The target is a nucleotide kinase from Bacillota.

Target sequence: MKVFLTGSKQIGKSTLIQKFIQENQVPYSGYITLPYFENGERIGFYLHSLISLERNDILFSHGKQVVKGVFDDFGVEILEHSNSGLLILDEIGFLERDERKYLDVLIKKIKEYPNVLGVCRKIDISYIEEIKHLPEVIVYDLDHCDFEEVKKSIEALWSMKK

Starting minibinder: MAELLKETDQLAEKIEKARKEAKKDPKKAREEAKKYLKEYLRLVREFKRIIAKNPIPPQEENEFWWKFYFLAEQLYELLNQ

The predicted pose of the binder on its target:
């Protein structure tokens, strides 16, 4: 099963993944992105590992700045150690665009790893387009697809992957 | 940990109510979101403090992080109406 969610509303995508995992007792690995707040404003994001590593949260953006090398170092570490369960990739976006090692490892992992559930920002960028056109990848755009129908489709795919 | 879960669920309800009213009064929703963000940050700090002292299984810990991720995204939307 290789599924990616896209759409304008972040909440619908994250909610779908959370409900699917909890309701189906899904073992998982991979990462999520957590917002960093300062003085009542979202200032940046942490990359948060869903697997236990020596470090589990690394800030990769602060203000208008990207912390160079976080995806190439920590992101690659997460992907290389995410070798069981459903690989969660929430979210693939714009800020990692210059992290070439990470992007190469990411695309290879999506191609070779059997079960992936990710989120792509709805933006026109080369690696997101590449992911969407991989032969085994199914994309659901929640701007145009019903939430409950998408969740049932993912549950069916997960059931058949055994 | 039970009190933290109760407070987190109560905050989730407050945020959901603010989200439903946001189109009618986005300025009020943003002001409430600033208050709820302070509550959110306190709950995250408390959670980190608790698990540092009493570690829990990683999958159980990640269920809390998913709750916090969901609340943070809702707060971000309200703050940026």
């Amino acid at each position: 099963m290789k599924v990616f969610l896209t759409g304008s509303k972040q909440i619908g995508k994250s909610t779908l993944i959370q409900k699917f995992i909890q309701e189906n007792q899904v073992p998982y690995s991979g990462y999520i992105t957590l917002p960093y707040f300062e003085n009542g404003e979202r200032i940046g994001f942490y990359l948060h590992s869903l697997i236990s590593l020596e470090r589990n949260d690394i800030l990769f953006s602060h203000g208008k700045q990207v912390v160079k090398g976080v995806f190439d170092d920590f992101g690659v570490e997460i992907l290389e150690h995410s070798n069981s369960g459903l690989l969660i990739l929430d979210e693939i976006g714009f800020l990692e665009r210059d992290e070439r090692k990470y992007l190469d490892v990411l695309i290879k992992k999506i191609k070779e790893y059997p079960n992936v559930l990710g989120v792509c920002r709805k933006i026109d960028i080369s690696y997101i387009e590449e992911i969407k056109h991989l032969p085994e990848v199914i994309v659901y755009d929640l701007d145009h697809c019903d939430f409950e129908e998408v969740k049932k489709s993912i549950e069916a795919l997960w059931s058949m992957k055994k | 940990m039970a009190e933290l879960l109760k407070e987190t669920d109560q905050l989730a309800e407050k945020i959901e109510k603010a989200r439903k009213e946001a189109k009618k009064d986005p300025k009020k929703a943003r002001e409430e979101a600033k208050k709820y963000l302070k509550e959110y940050l306190r709950l995250v700090r408390e959670f980190k403090r608790i698990i540092a002292k009493n570690p829990i299984p990683p999958q159980e810990e990640n269920e809390f992080w998913w709750k916090f991720y969901f609340l943070a995204e809702q707060l971000y939307e309200l703050l940026n109406q």

Every structure and every verdict on binding here comes from computation, with nothing measured in an experiment.

## Mutant 1

We begin on the binder's third helix with Y69->F and E77->R, and predicted binding is about the same. The starting design has no reliable placement on the target. In the mutant, F69 rests against the target's S14, I32, L34 and D90, and R77 against its Q10, but these contacts bring no advantage. The start remains our working design.

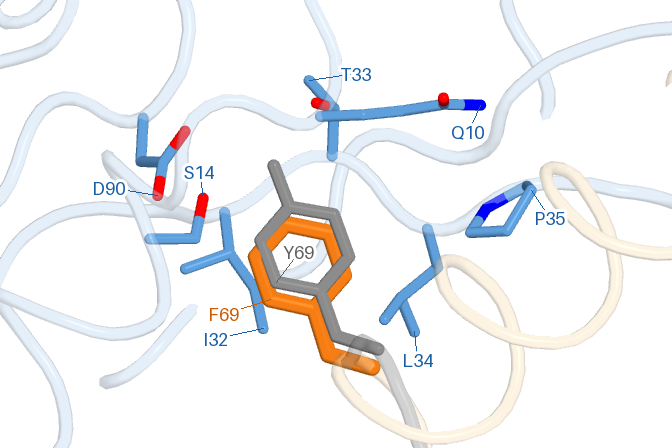
Binder Y69->F, with the old side chain gray, the new one orange, and target residues including S14, I32, L34 and D90 blue. Dashes in these pictures mark polar contacts in a single prediction; only those that persist from model to model count as bonds in the text.

## Mutant 2

Next come Q74->M and Y76->F, which also leave predicted binding essentially unchanged. Both make the binder's surface less polar, but neither version settles convincingly on the target, so we have no contacts to interpret.

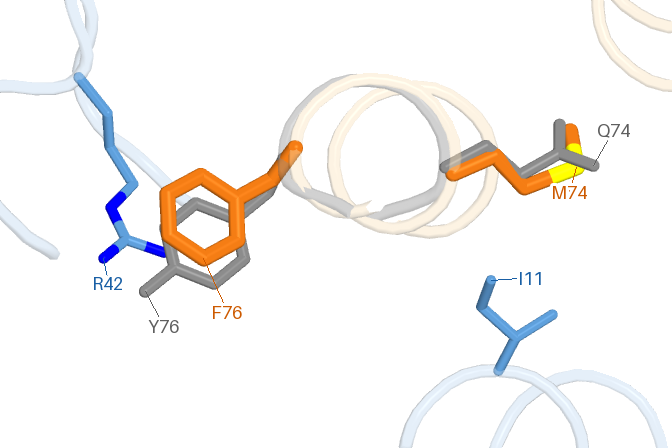
Binder Q74->M and Y76->F, with target I11 and R42.

## Mutant 3

With N62->F and Y76->E, the design is predicted to bind worse. A small amide becomes a ring, and a ring becomes an acid. The binder's placement is still uncertain, so we cannot say which does the harm.

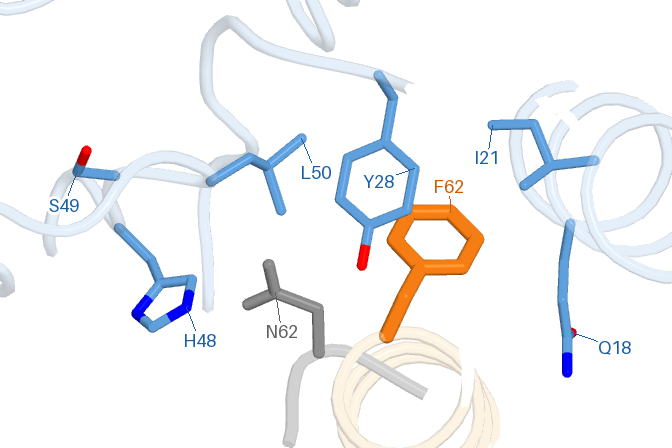
Binder N62->F, with target Y28, H48 and L50.

## Mutant 4

Now take E63->T and F70->Q: the prediction hardly moves. Removing a charge and an aromatic ring leaves us, once again, without a dependable picture of the complex. We stay with the start.

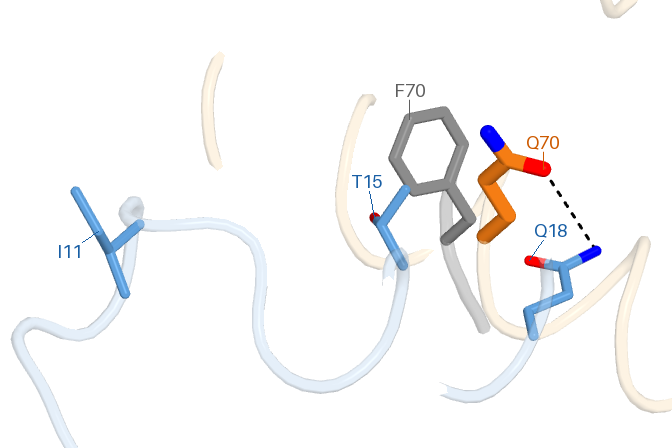
Binder F70->Q, with target I11, T15 and Q18.

## Mutant 5

The mutant carrying Y76->D and E77->V is predicted to bind far better. Binder D76 lies against the target's F37 and forms a salt bridge with its R42, while binder V77 meets Q10 in a target loop.

A plausible reading is that the charge pair anchors the helix. The glutamate in mutant 3 is acidic too, but it is longer and comes with N62->F. This comparison alone cannot divide the credit, and both mutations enter the working design.

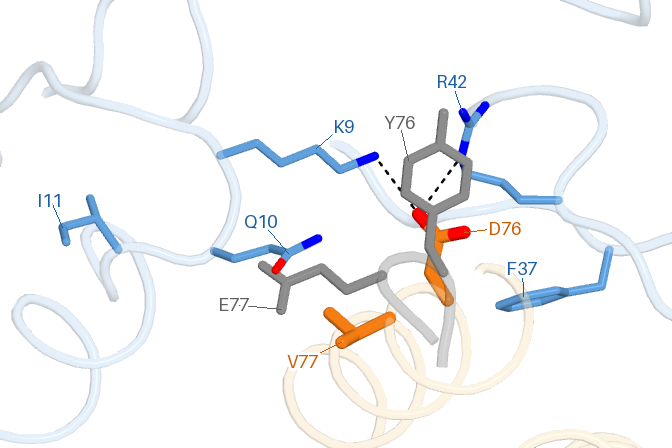
Binder Y76->D and E77->V, with target Q10, F37 and R42.

## Mutant 6

On that background, N62->I and K67->S give a design predicted to bind far worse. Binder N62 normally nestles against the target's Y28 and L50 and hydrogen-bonds to the L50 backbone, whereas binder K67 only grazes target Q18. The mutant no longer docks reliably. Isoleucine's side chain cannot make that hydrogen bond, which makes it the likelier culprit.

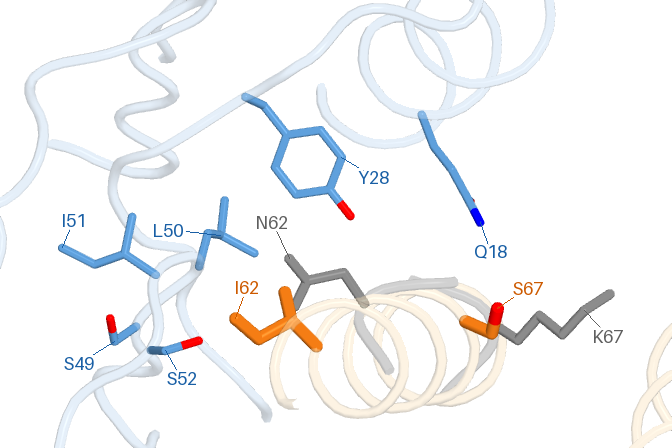
Binder N62->I and K67->S, with target Q18, Y28 and L50.

## Mutant 7

What about W65->A and W66->F? Predicted binding is far worse. At binder position 65, alanine keeps contact with target H48 but loses L34. At 66, phenylalanine picks up target L50, but gives up I17, I21 and a hydrogen bond to Y28. The salt bridge from binder K48 to target D57 also disappears. The smaller side chains probably leave this largely hydrophobic surface poorly covered.

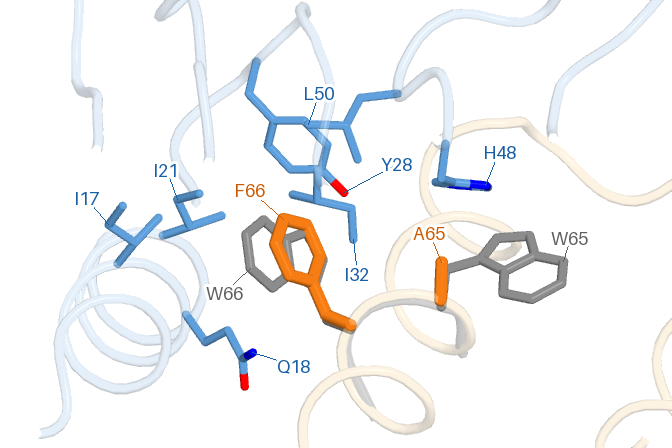
Binder W65->A and W66->F, with target I17, I21, Y28 and H48.

## Mutant 8

Here we have N62->D and E73->S, and the mutant is predicted to bind far worse. Its position on the target becomes uncertain. Binder E73 only brushes target S14 in the working design, so suspicion again falls on position 62. Aspartate has nearly asparagine's shape, but adds a charge and cannot donate a hydrogen bond to the target's L50 backbone.

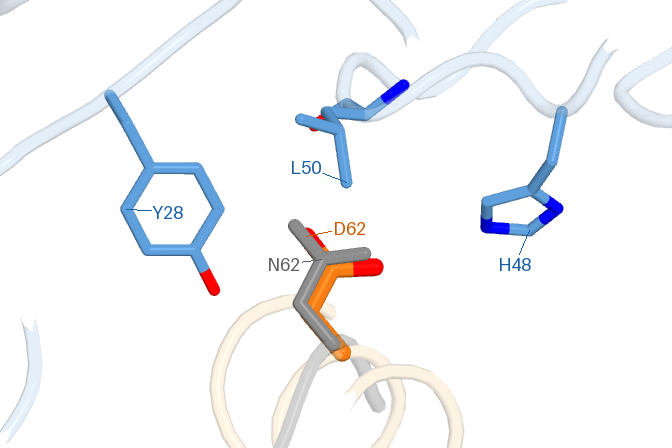
Binder N62->D, with target Y28, H48 and L50.

## Mutant 9

Pairing Y69->L with the reversal D76->Y makes predicted binding far worse. Binder Y69 hydrogen-bonds to the target's S14 and D90 and lies across its I32, L34 and P35; leucine retains only L34. Tyrosine at binder position 76 still hydrogen-bonds to target R42, but the salt bridge is gone. Binder K48 and W66 lose contacts as well, so the cost may be spread across the interface.

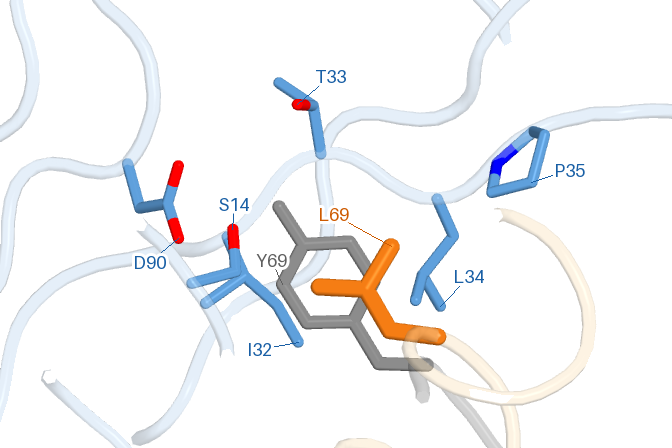
Binder Y69->L, with target S14, L34 and D90.

## Mutant 10

With W65->Y and Y69->K, the design is predicted to bind better. Binder Y65 keeps the tryptophan's contacts with target L34 and H48 and adds a hydrogen bond to D57. Binder K69 still runs along target S14, I32 and L34, now making a salt bridge with D90 and a hydrogen bond to the T33 backbone.

Both side chains seem suited to a surface where acids border hydrophobic residues, though we cannot separate their contributions. This becomes the working design.

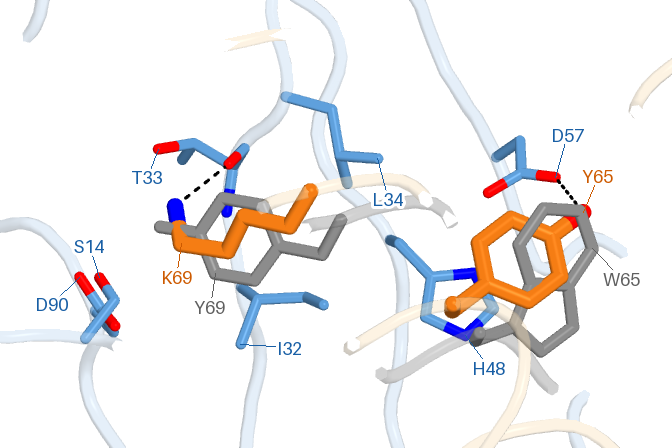
Binder W65->Y and Y69->K, with target T33, L34, D57 and D90.

## Mutant 11

Then come F70->I and A72->G, and predicted binding is better. Where binder F70 only skims target T15, isoleucine fits against S14, T15 and Q18 on the target's helix. Glycine at binder position 72 loosens the contact with target P35, while binder L41 now reaches target F37 and binder W66 reaches target I21. Perhaps the smaller residues let the binder sit more snugly. We carry both forward.

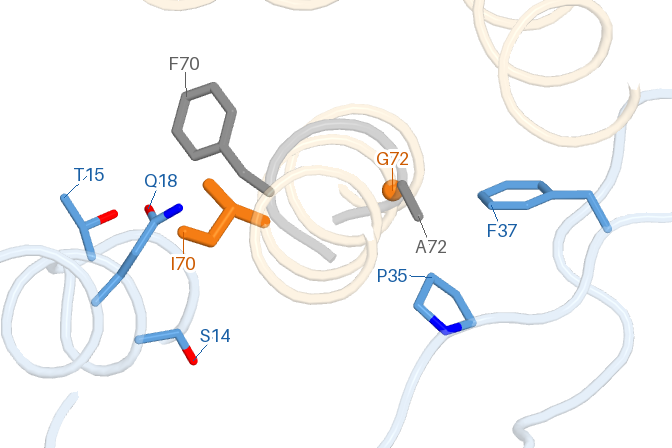
Binder F70->I and A72->G, with target S14, T15, Q18 and P35.

## Mutant 12

W66->M and K67->T make no appreciable difference to predicted binding. Binder M66 keeps the target's Q18, I21, Y28 and L50 but loses I17, I32 and I88, while binder T67 gains a hydrogen bond to target Q18. Flexible methionine may be an adequate filler, or the new bond may offset the lost packing. The working design stands.

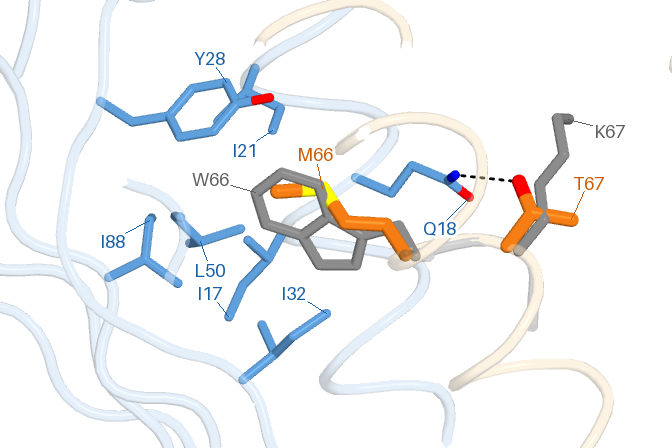
Binder W66->M and K67->T, with target Q18, I21, Y28 and L50.

## Mutant 13

Combine R19->N, on the first helix, with K69->H, and the design is predicted to bind worse. The shorter binder N19 loses arginine's hydrogen bond to the target's Q10 backbone. Binder H69 hydrogen-bonds to target S14, T33 and D90, but histidine is mostly neutral and the salt bridge disappears. Either loss could account for the decline.

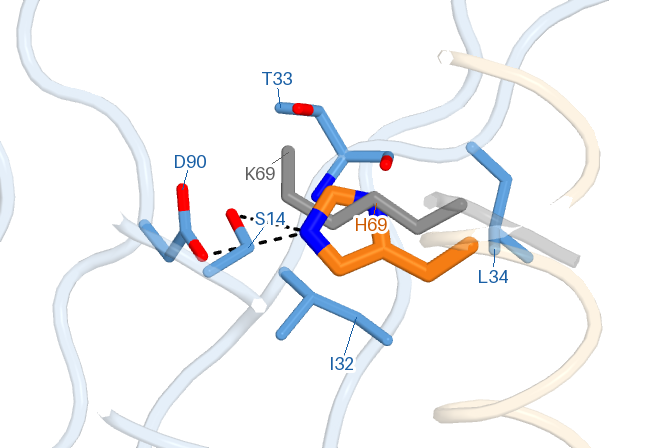
Binder K69->H, with target S14, T33 and D90.

## Mutant 14

After V77->E and N80->S, predicted binding stays level. Binder E77 touches target Q10 as valine does, and binder position 80 makes no lasting contact either way. We keep the working design, but since glutamate is the original residue at 77, the result suggests that D76 supplies most of mutant 5's gain.

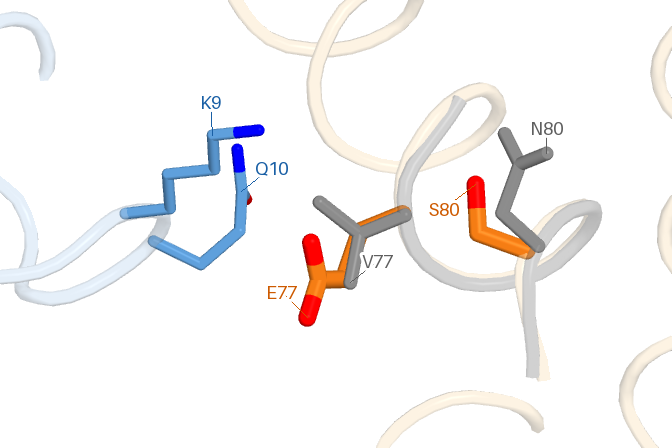
Binder V77->E and N80->S, with target K9 and Q10.

## Mutant 15

The mutant with K28->A and V77->D is predicted to bind about as well as the working design. Binder position 28, on the second helix, has no consistent contact with the target, and binder D77 still meets target Q10. That contact seems undemanding about chemistry. Neither mutation is kept.

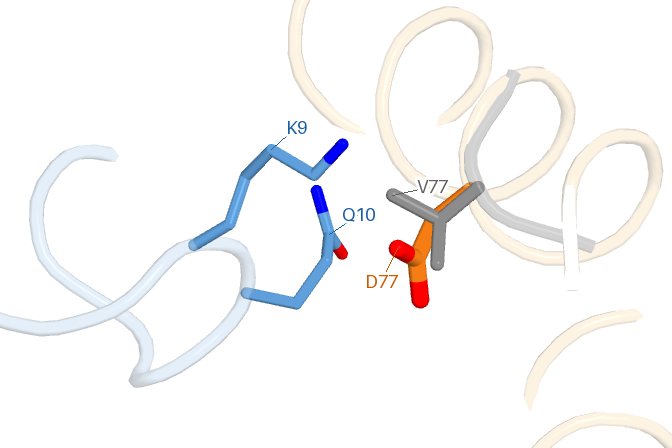
Binder V77->D, with target K9 and Q10.

## Mutant 16

For Y65->S and F68->I, the prediction is worse binding. Binder S65 hydrogen-bonds to target H48 but no longer reaches L34 or D57. Binder position 68 makes only glancing contact before and after, so losing tyrosine's bulk and reach is the likelier explanation.

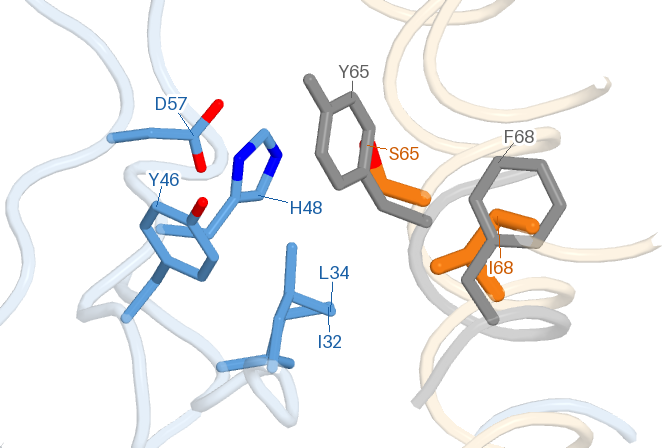
Binder Y65->S and F68->I, with target L34, H48 and D57.

## Mutant 17

N62->W with I70->Q yields a design predicted to bind far worse. Binder W62 leans on the target's Y28, L50 and I51, without asparagine's hydrogen bonds to Y28, H48 and the L50 backbone. Binder Q70 keeps only a faint contact with target T15. Binder Y65 also loses target L34 and D57, suggesting that the disruption spreads along the helix.

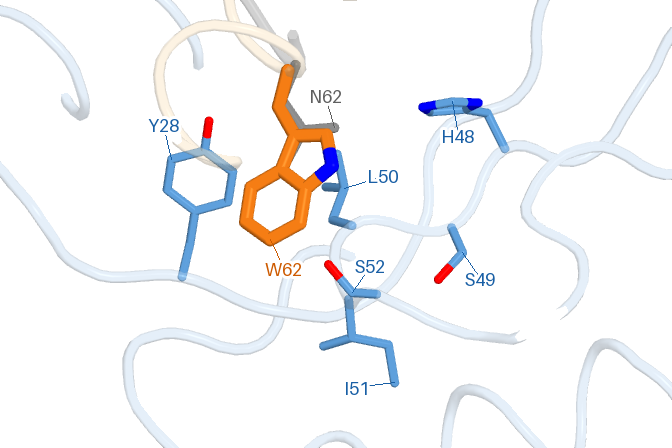
Binder N62->W, with target Y28, H48, L50 and I51.

## What the predictions favor

The best design overall is mutant 11, which differs from the start by W65->Y, Y69->K, F70->I, A72->G, Y76->D and E77->V. It is predicted to bind far better than the start, with a confidently modelled interface.

Its sequence: MAELLKETDQLAEKIEKARKEAKKDPKKAREEAKKYLKEYLRLVREFKRIIAKNPIPPQEENEFYWKFKILGEQLDVLLNQ

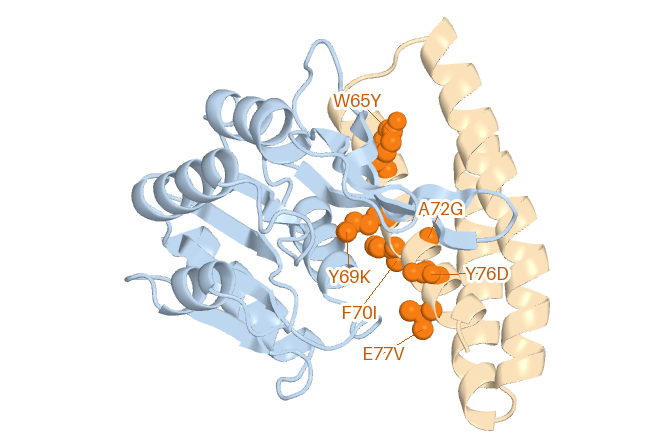
The final complex, with the target pale blue, the binder pale orange, and side chains that differ from the start as orange spheres.

So what does this target want? The predictions favor an interface carried by the binder's third helix, with charges that complement the target's: aspartate at 76 for R42, and lysine at 69 for D90. At binder position 62, they favor asparagine, a small neutral amide that hydrogen-bonds to target Y28, H48 and the L50 backbone.

Among these polar anchors, the binder does best with tyrosine at 65 spanning target L34, H48 and D57, a large hydrophobic residue at 66 against target I21 and Y28, and isoleucine at 70 on the target's helix, together with glycine at 72. Binder L37, Y40 and L41 add packing around target F37, and binder R19 reaches the target's Q10 backbone. Binder positions 28, 77 and 80 tolerate the changes tried.

Because the mutations come in pairs, the warnings are inferences. The predictions argue against a hydrophobic or acidic residue at binder position 62, a small one at 65, and giving up the salt bridge at either 69 or 76.